The target is a bacterial response regulatory domain-containing protein.

Target sequence: MEKILAIDDEEDILNLIRDILSAEGFEVETSLSAEYGITLLERYSPDLILLDLMLPGMDGWEFLRIIKSDDRFKDVPVILLTCRGELRDKVLGLESGAADYITKPFTPDGLIQRIRTLLKEKEDGQNR

Starting nanobody, numbered sequentially along the chain: EVQLVESGGGLVQAGGSLRLSCVASGISSDLDNMAWYRQPPGNERDWVATITDLGAYYADSVKGRFTVSRDNAKNTLYLQMNSLEPEDTATYYCWDIDRRIWGQGTLVTVSS

Computed backbone of the complex, before any changes:
Amino acid sequence: MEKILAIDDEEDILNLIRDILSAEGFEVETSLSAEYGITLLERYSPDLILLDLMLPGMDGWEFLRIIKSDDRFKDVPVILLTCRGELRDKVLGLESGAADYITKPFTPDGLIQRIRTLLKEKEDGQNR
Amino acid sequence: EVQLVESGGGLVQAGGSLRLSCVASGISSDLDNMAWYRQPPGNERDWVATITDLGAYYADSVKGRFTVSRDNAKNTLYLQMNSLEPEDTATYYCWDIDRRIWGQGTLVTVSS
């Protein structure tokens, strides 16, 4: 059972993500903050992280930097959640380390497809 | 029942140092996942540093100047602040991440 960590400060978004992904057979942990998300990593080893960029306190960019600089977690793929199209420019034009992005609002099929694609790529190795 | 009380704030010249303390009372549990935040005058509360069993993490604005640590024998969280700048002027709060409890805050004023 593949494990997902979702971080977003909107409880309704986390509930939606949990409902969608649990129905697809994923184990899902959620966090309303990046700080608490870090504490979950002490005992939860996600195969993929869904990360909202616009978080109060420790924001999503700070969380991403922390994860990608830590040998224990740097290989965990991260999908960024955003409300604006500018996300693509940030991911492509910056050395951010994110694997992909999803614009809110998202469809259930869109979310599932992006996750399954990245998890399959991780399993098969990065061969183009 | 659980209370967090910060201390060690005060007036300091730019380039100076202060050590803030946050003492936890009301339970016998060790401190675990803790953070420091600060609220500059007239602004929102900003993240400063977090300490967990995985490590210590810092906002870019304080990295290299501030060090967070904890002493569970004393139920105390510390923030060592070096090379202080006027922009560090704020009320500093400790935050217990797991219990979701704020301290009362301690004022740090850095004069130029």
């Amino acid at each position: 059972m593949e494990k997902i960590l979702a971080i977003d400060d909107e409880e309704d978004i986390l509930n939606l993500i949990r409902d969608i992904l649990s129905a697809e057979g994923f184990e899902v942990e959620t966090s309303l903050s990046a700080e608490y998300g870090i504490t979950l990593l002490e005992r939860y080893s996600p195969d993929l992280i869904l990360l909202d960029l616009m978080l109060p306190g420790m924001d999503g960019w700070e969380f991403l930097r922390i994860i990608k600089s830590d040998d224990r977690f740097k290989d965990v793929p991260v999908i960024l959640l955003t409300c604006r199209g500018e996300l693509r420019d940030k991911v492509l034009g910056l050395e951010s380390g994110a694997a992909d992005y999803i614009t809110k609002p998202f469809t259930p099929d869109g979310l599932i497809q992006r996750i399954r694609t990245l998890l399959k790529e991780k399993e098969d190795g990065q061969n183009r | 029942e659980v209370q967090l009380v910060e201390s060690g704030g005060g007036l300091v010249q730019a380039g100076g140092s202060l050590r803030l303390s946050c003492v936890a009372s009301g339970i016998s549990s060790d401190l675990d996942n803790m953070a420091w935040y600060r609220q500059p005058p007239g602004n929102e509360r900003d993240w400063v540093a977090t300490i967990t069993d995985l490590g210590a993490y810092y906002a870019d604005s304080v990295k290299g100047r501030f060090t967070v640590s904890r002493d569970n024998a004393k139920n105390t969280l510390y923030l060592q602040m070096n090379s202080l700048e006027p922009e560090d002027t704020a009320t500093y709060y400790c935050w217990d991440i797991d219990r979701r409890i704020w301290g009362q805050g301690t004022l740090v004023t850095v004069s130029s």

Every structure and outcome here is computed, with no binding measurement behind it.

## Design 1: position 53

We begin with Asp53 to Gly, in the binder's CDR2. The aspartate's backbone hydrogen-bonds to target Glu42, while its side chain puts one negative charge near another. This mutation is expected to raise affinity greatly. Glycine keeps the hydrogen bond and sheds the charge, which probably relieves repulsion, although binder Tyr57 loses contact with target Ile38. We carry Gly53 forward.

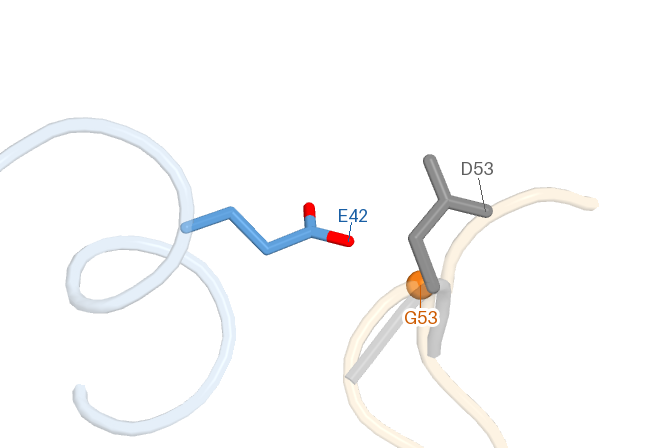
Asp53 to Gly beside target Glu42, with the old side chain gray, the new one orange and target residues blue. Only one of the repeated predictions is pictured each time, with dashes for its possible hydrogen bonds; the text follows the consensus of the predictions, so the two can differ.

## Design 2: positions 54, 97 and 98

Next come binder Leu54 to Met, Ile97 to Val and Asp98 to Met. Leu54 nestles among target Ile38, Leu41, Glu42, Arg72 and Phe73. In CDR3, Ile97 rests on target Tyr36 and Thr39, which Asp98 only grazes. Modelled with the target, this variant seems a much weaker binder than the best design so far. Met54 retains only target Glu42, Val97 shifts to Glu35, and Met98 reaches Tyr36. Losing the leucine's broad contact is one plausible cause.

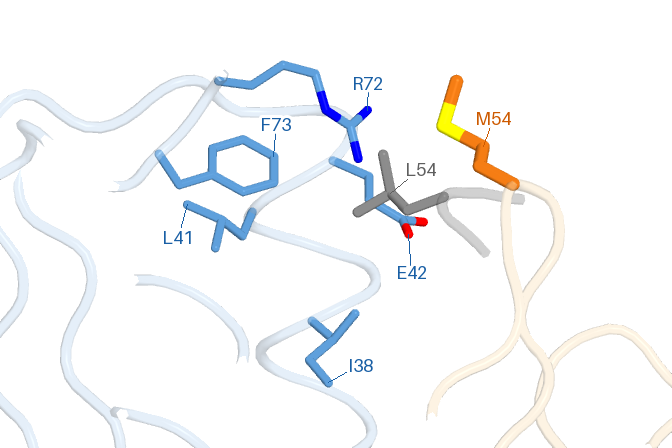
Leu54 to Met, with target Ile38, Leu41, Glu42, Arg72 and Phe73.

## Design 3: position 52

Now take Thr52 to Ala, a CDR2 position that just brushes target Ile38, Thr39 and Glu42. The predicted interaction loses a great deal of strength. Alanine touches as little as threonine did, but binder Gly53 loses its hydrogen bond and Leu54 slips off target Ile38 and Leu41. Thr52 may be holding its neighbours in place.

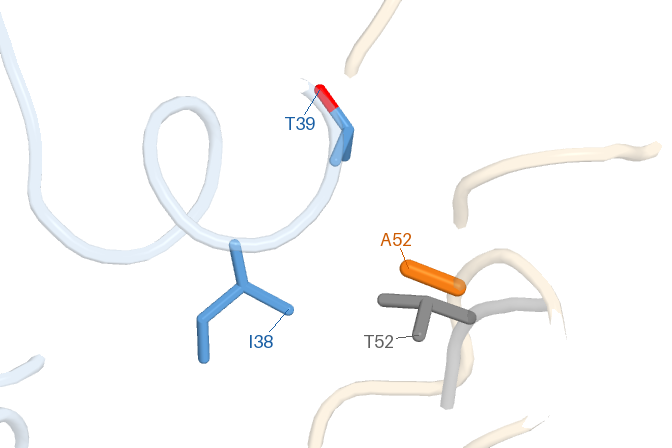
Thr52 to Ala, with target Ile38 and Thr39.

## Design 4: position 59

Ala59 to Tyr changes a CDR2 residue in faint contact with target Glu62 and Arg65. The variant behaves in the model as a badly compromised binder. The ring lies against target Glu62, and binder Tyr57 regains target Ile38, so the contacts don't explain this result.

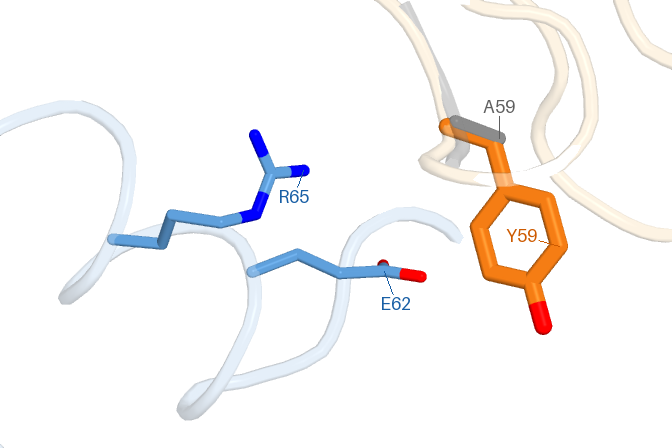
Ala59 to Tyr, with target Glu62 and Arg65.

## Design 5: position 97

Back in CDR3, we have Ile97 to Thr, where the isoleucine leans on target Tyr36 and Thr39. The way I read the prediction, this is a large loss for binding. The model no longer places the nanobody reliably. Threonine is also branched, but smaller and more polar, so I suspect this helical surface needs the isoleucine's nonpolar bulk.

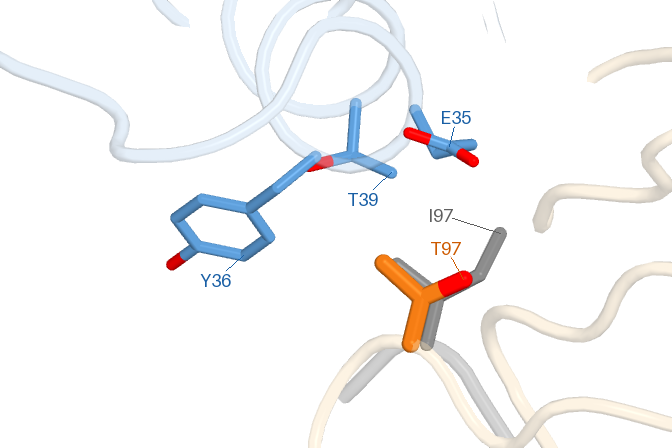
Ile97 to Thr, with target Glu35, Tyr36 and Thr39.

## Design 6: positions 50, 53 and 54

Here CDR2 takes Thr50 to Val, Gly53 to Ile and Leu54 to Phe. Thr50 skims target Glu35 and Met58, Gly53 bonds to target Glu42, and Leu54 fills the patch around target Leu41 and Phe73. Together, these mutations are expected to lower affinity. Val50 gains contact with target Glu35, but Ile53 loses the backbone bond and Phe54 keeps only target Glu42. The loop may struggle to seat the larger side chains.

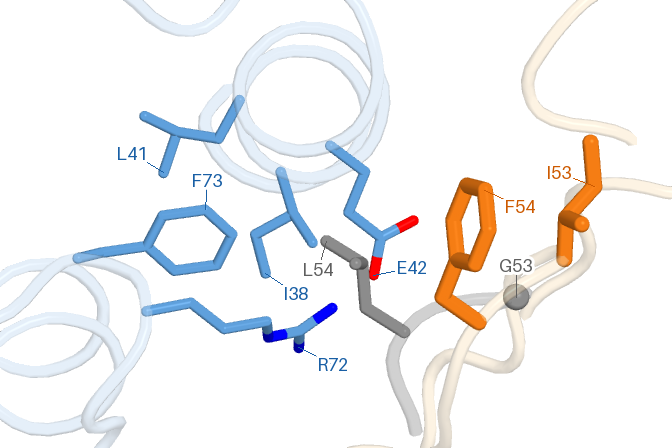
Leu54 to Phe and Gly53 to Ile, with target Ile38, Leu41, Glu42, Arg72 and Phe73.

## Design 7: positions 52 and 97

This design pairs binder Thr52 to Tyr with Ile97 to Thr. Thr52 lightly touches the helix carrying target Ile38, and Ile97 covers target Tyr36 and Thr39. The modelled variant looks much weaker, with no dependable binding arrangement. Thr97 did that alone, so we learn little about the tyrosine.

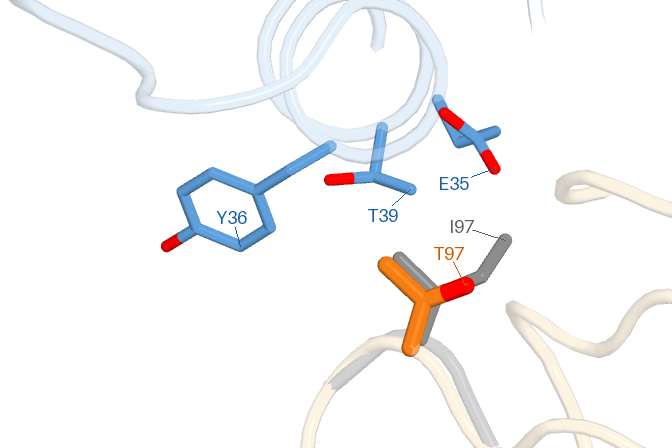
Ile97 to Thr, laid onto the earlier design's pose, with target Glu35, Tyr36 and Thr39.

## Design 8: position 53

Consider binder Gly53 to Glu, where glycine contributes a backbone hydrogen bond to target Glu42. The computed interaction weakens sharply against the best design so far. The bond survives and the side chain even lies against target Glu42, but two acids are neighbours again. As with the original aspartate, repulsion is the likely cost.

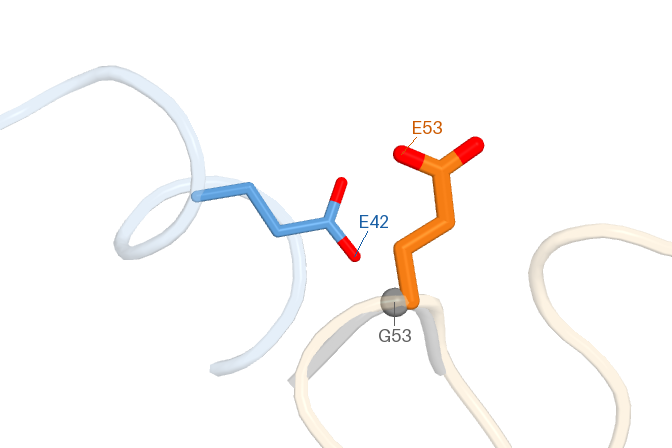
Gly53 to Glu, with target Glu42.

## Design 9: positions 33, 54 and 98

Now we combine binder Asn33 to Ser, Leu54 to Glu and Asp98 to Ser. Asn33, in CDR1, rests on target Thr39, Leu54 reaches from target Ile38 to Phe73, and Asp98 skims target Tyr36 and Thr39. The variant is predicted to be a severely compromised binder. Both serines make little or no contact, Glu54 keeps only target Glu42, and binder Gly53 loses its bond. An acid probably suits the leucine's largely nonpolar patch poorly, though it isn't tested alone.

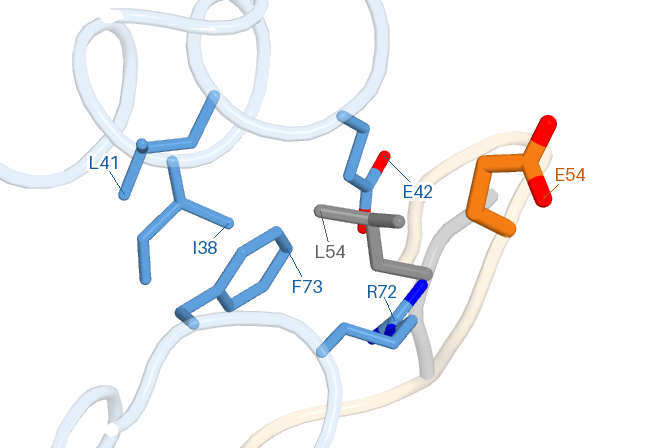
Leu54 to Glu, with target Ile38, Leu41, Glu42, Arg72 and Phe73.

## Design 10: positions 33 and 97

Binder Asn33 to Gln and Ile97 to Ala change two residues that share target Thr39, with Ile97 also on target Tyr36. As I see it, the model points to a major loss for binding. No reliable complex emerges. Alanine removes most of the isoleucine's nonpolar surface, though the longer glutamine could contribute too.

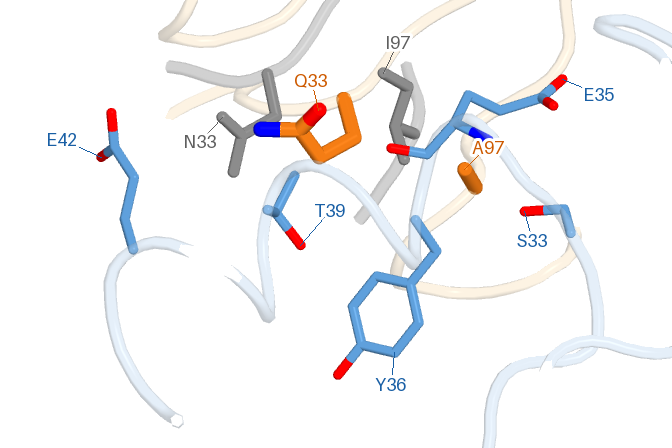
Ile97 to Ala and Asn33 to Gln, with target Ser33, Glu35, Tyr36, Thr39 and Glu42.

## Design 11: positions 97 and 98

In CDR3 we try Ile97 to His and Asp98 to Gly. Both face target Tyr36 and Thr39, the isoleucine closely and the aspartate loosely. The pair is expected to lower affinity greatly, and the binder's position becomes uncertain. A polar ring may be a poor substitute for isoleucine, and glycine may loosen the loop.

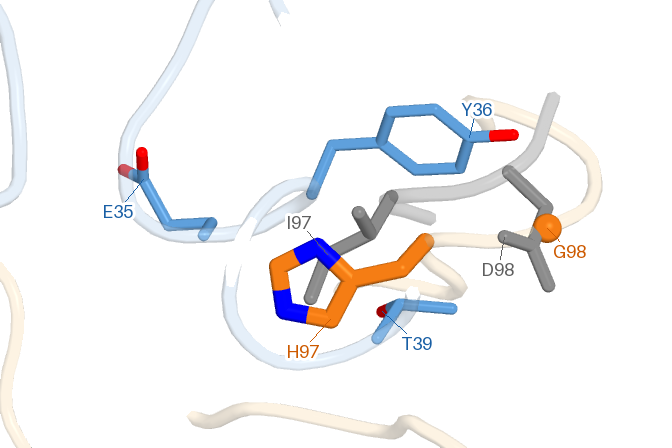
Ile97 to His and Asp98 to Gly, with target Glu35, Tyr36 and Thr39.

## Design 12: positions 33 and 57

Next are binder Asn33 to Arg and Tyr57 to Phe. Asn33 touches target Thr39, and Tyr57, in CDR2, sits against target Ile66. In the modelled complex, this seems a weaker binder. Yet Arg33 adds a salt bridge to target Glu42, and Phe57 adds contact with target Ile38. Framework Tyr37 does lose target Gly57, but the contacts give no clear explanation.

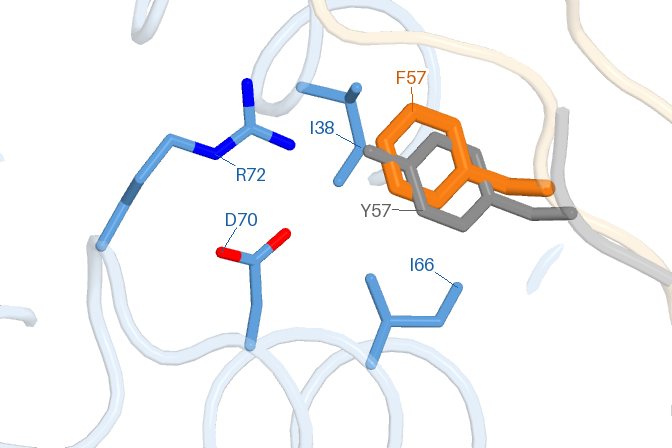
Tyr57 to Phe, with target Ile38, Ile66, Asp70 and Arg72.

## Design 13: positions 53, 57 and 59

CDR2 now takes Gly53 to Lys, Tyr57 to Glu and Ala59 to Val. The original residues respectively bond to target Glu42, lean on Ile66, and graze Glu62 and Arg65. The predicted interaction loses much of its strength, and the model cannot settle on a pose. Replacing a ring with an acid beside target Ile66 could be costly, as could adding bulk at the other two positions.

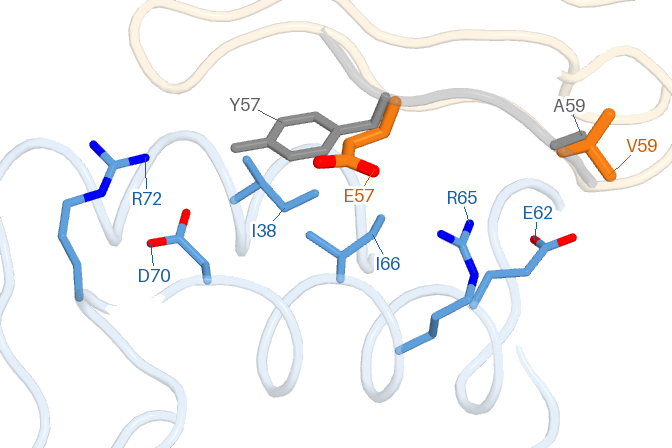
Tyr57 to Glu and Ala59 to Val, with target Ile38, Glu62, Arg65, Ile66, Asp70 and Arg72.

## Design 14: positions 95, 97 and 98

In CDR3, we have Trp95 to Tyr, Ile97 to Arg and Asp98 to Thr. Trp95 brushes target Glu35, while the other two face target Tyr36 and Thr39. This variant models as a heavily compromised binder, with no trustworthy placement. I suspect the charged arginine replacing isoleucine, but can't separate the three mutations.

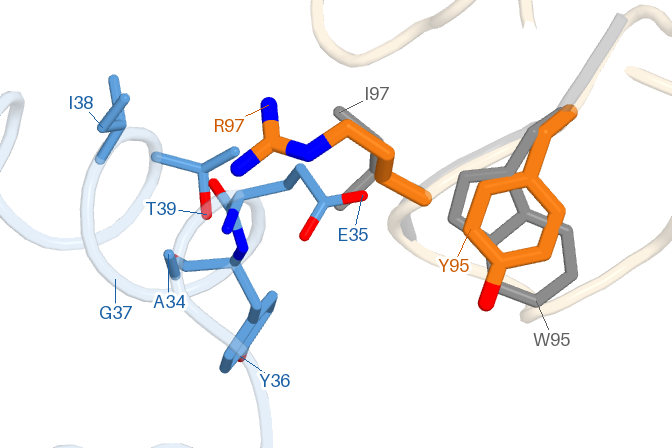
Ile97 to Arg and Trp95 to Tyr, laid onto the earlier design's pose, with target Ala34 through Thr39.

## Design 15: positions 56 and 98

Now come binder Ala56 to Thr and Asp98 to Val. Ala56, in CDR2, makes no consistent contact, and Asp98 only skims target Tyr36 and Thr39. My reading is a predicted gain for binding. Thr56 stays clear, Val98 settles against target Tyr36, and binder Thr52 and Tyr57 pick up target Ile38. A nonpolar side chain plausibly suits the tyrosine ring better than an acid, although neither mutation is tested alone. Both are carried forward.

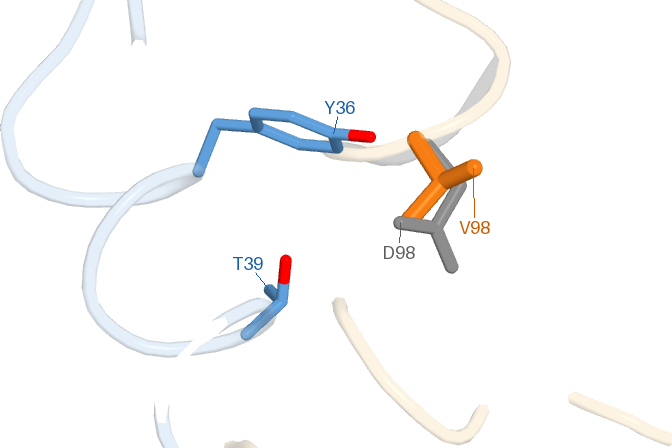
Asp98 to Val, with target Tyr36 and Thr39.

## Design 16: positions 29, 57 and 100

On that background, we add binder Ser29 to Ala, Tyr57 to Phe and Arg100 to Asp. Tyr57 lies on target Ile38 and Ile66, while Ser29 in CDR1 and Arg100 in CDR3 have no stable contact. These mutations are expected to raise affinity over the best design so far.

Phe57 keeps both isoleucines, and Ala29 and Asp100 stay clear. Binder Thr50 trades a hydrogen bond to target Glu35 for close packing, Trp95 joins it there, and Leu54 loses its backbone bond to target Arg72. Dropping the hydroxyl may suit the nonpolar isoleucines, but Phe57 also appeared in design 12, so credit belongs to the set. We keep all three.

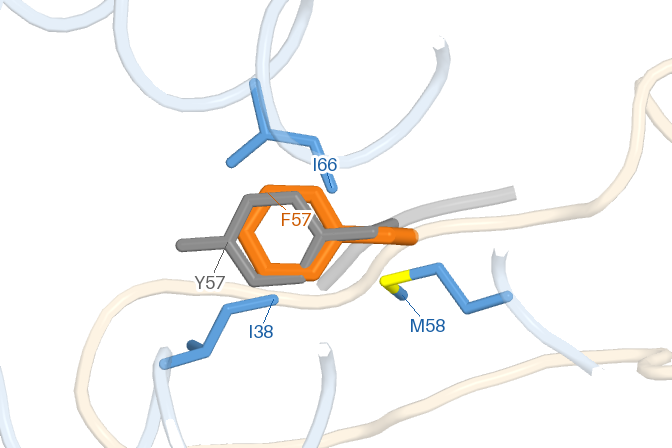
Tyr57 to Phe, with target Ile38, Met58 and Ile66.

## Design 17: positions 50, 53 and 57

Here CDR2 takes Thr50 to Tyr, Gly53 to Arg and Phe57 to Leu. Thr50 fits against target Glu35 and Met58, Gly53 bonds to target Glu42, and Phe57 spans target Ile38 and Ile66. The modelled variant appears far weaker and finds no convincing pose. Two much larger residues may crowd the interface, while leucine may cover less than the ring did.

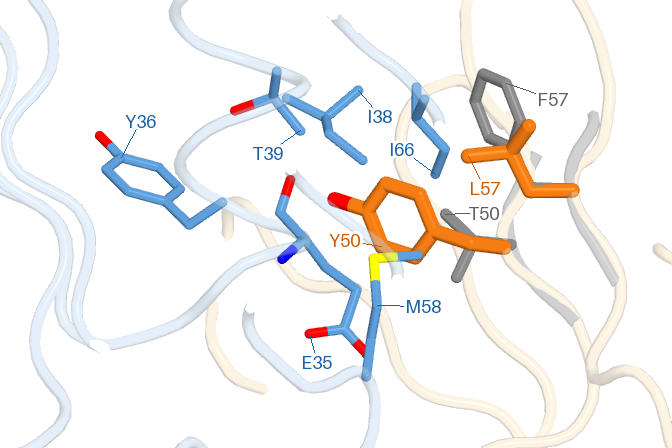
Phe57 to Leu and Thr50 to Tyr, laid onto the earlier design's pose, with target Glu35, Tyr36, Ile38, Thr39, Met58 and Ile66.

## Design 18: positions 52, 53 and 97

Take binder Thr52 to Asn, Gly53 to Arg and Ile97 to Asn. Thr52 touches target Ile38, Gly53 bonds to target Glu42, and Ile97 now covers target Glu35, Tyr36 and Thr39. The computed interaction weakens greatly, leaving the pose unresolved. Each position has proved sensitive on its own, so any of the three could be responsible.

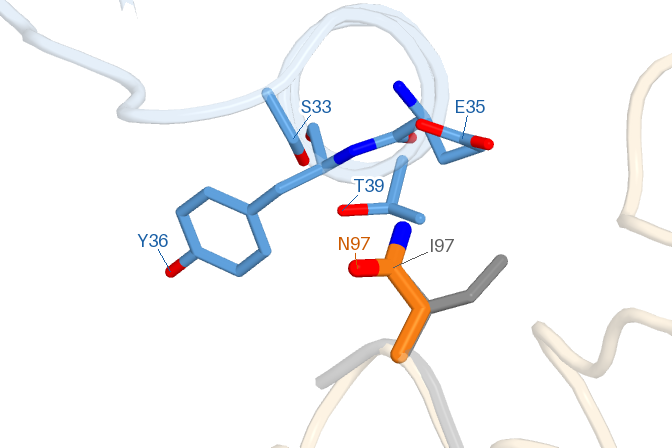
Ile97 to Asn, laid onto the earlier design's pose, with target Ser33, Glu35, Tyr36 and Thr39.

## Design 19: position 97

Binder Ile97 to Lys changes only the residue lying across target Glu35, Tyr36 and Thr39. The variant is predicted to be a deeply compromised binder, with no well-defined complex. Lysine might seem a natural partner for target Glu35, but the replacements tried here suggest that isoleucine's size, shape and nonpolar surface matter more.

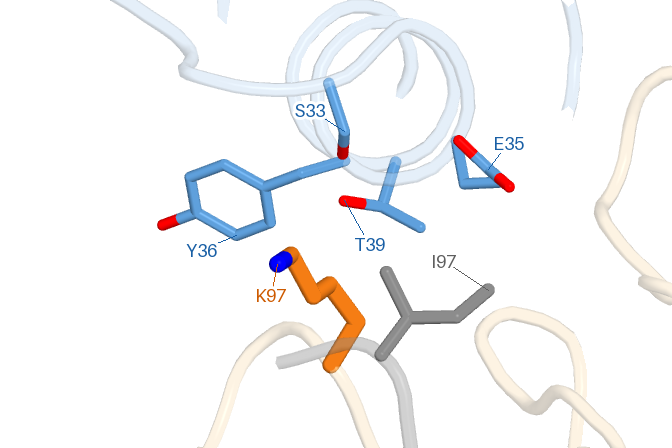
Ile97 to Lys, with target Ser33, Glu35, Tyr36 and Thr39.

## What this target wants

The best overall is design 16, predicted to bind far better than the starting nanobody, with a confidently modelled interface. It carries Ser29 to Ala, Asp53 to Gly, Ala56 to Thr, Tyr57 to Phe, Asp98 to Val and Arg100 to Asp.

Its sequence is: EVQLVESGGGLVQAGGSLRLSCVASGISADLDNMAWYRQPPGNERDWVATITGLGTFYADSVKGRFTVSRDNAKNTLYLQMNSLEPEDTATYYCWDIVRDIWGQGTLVTVSS

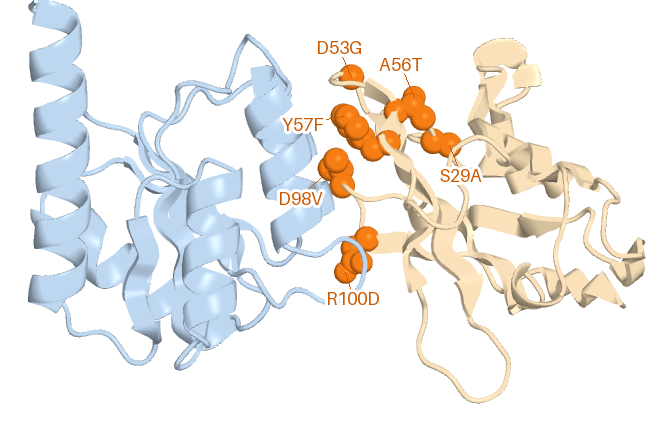
The whole final complex, with the target pale blue, the binder pale orange and side chains that differ from the start as orange spheres.

The predictions favor nonpolar coverage of the target helix running from Glu35 to Glu42. In CDR3, that means Ile97 on target Tyr36 and Thr39, with Val98 beside it. In CDR2, they favor glycine at 53 with its backbone bond to target Glu42, supported by Thr52, then Leu54 among target Ile38, Leu41 and Phe73, and an aromatic ring at 57 across target Ile38 and Ile66.

Binder Asn33 on target Thr39, and Thr50 and Trp95 on target Glu35, round out the loop contacts. Framework Tyr37 and Trp47 cover target Gly57 and Met58, though neither is tested by mutation.

The predictions argue against an acid at binder position 53, a bulky ring at 59, trimming Thr52, and replacing Leu54 or Ile97. They also give no support for adding positive charges opposite the target's glutamates. Here, preserving the fit appears to matter more than adding a salt bridge.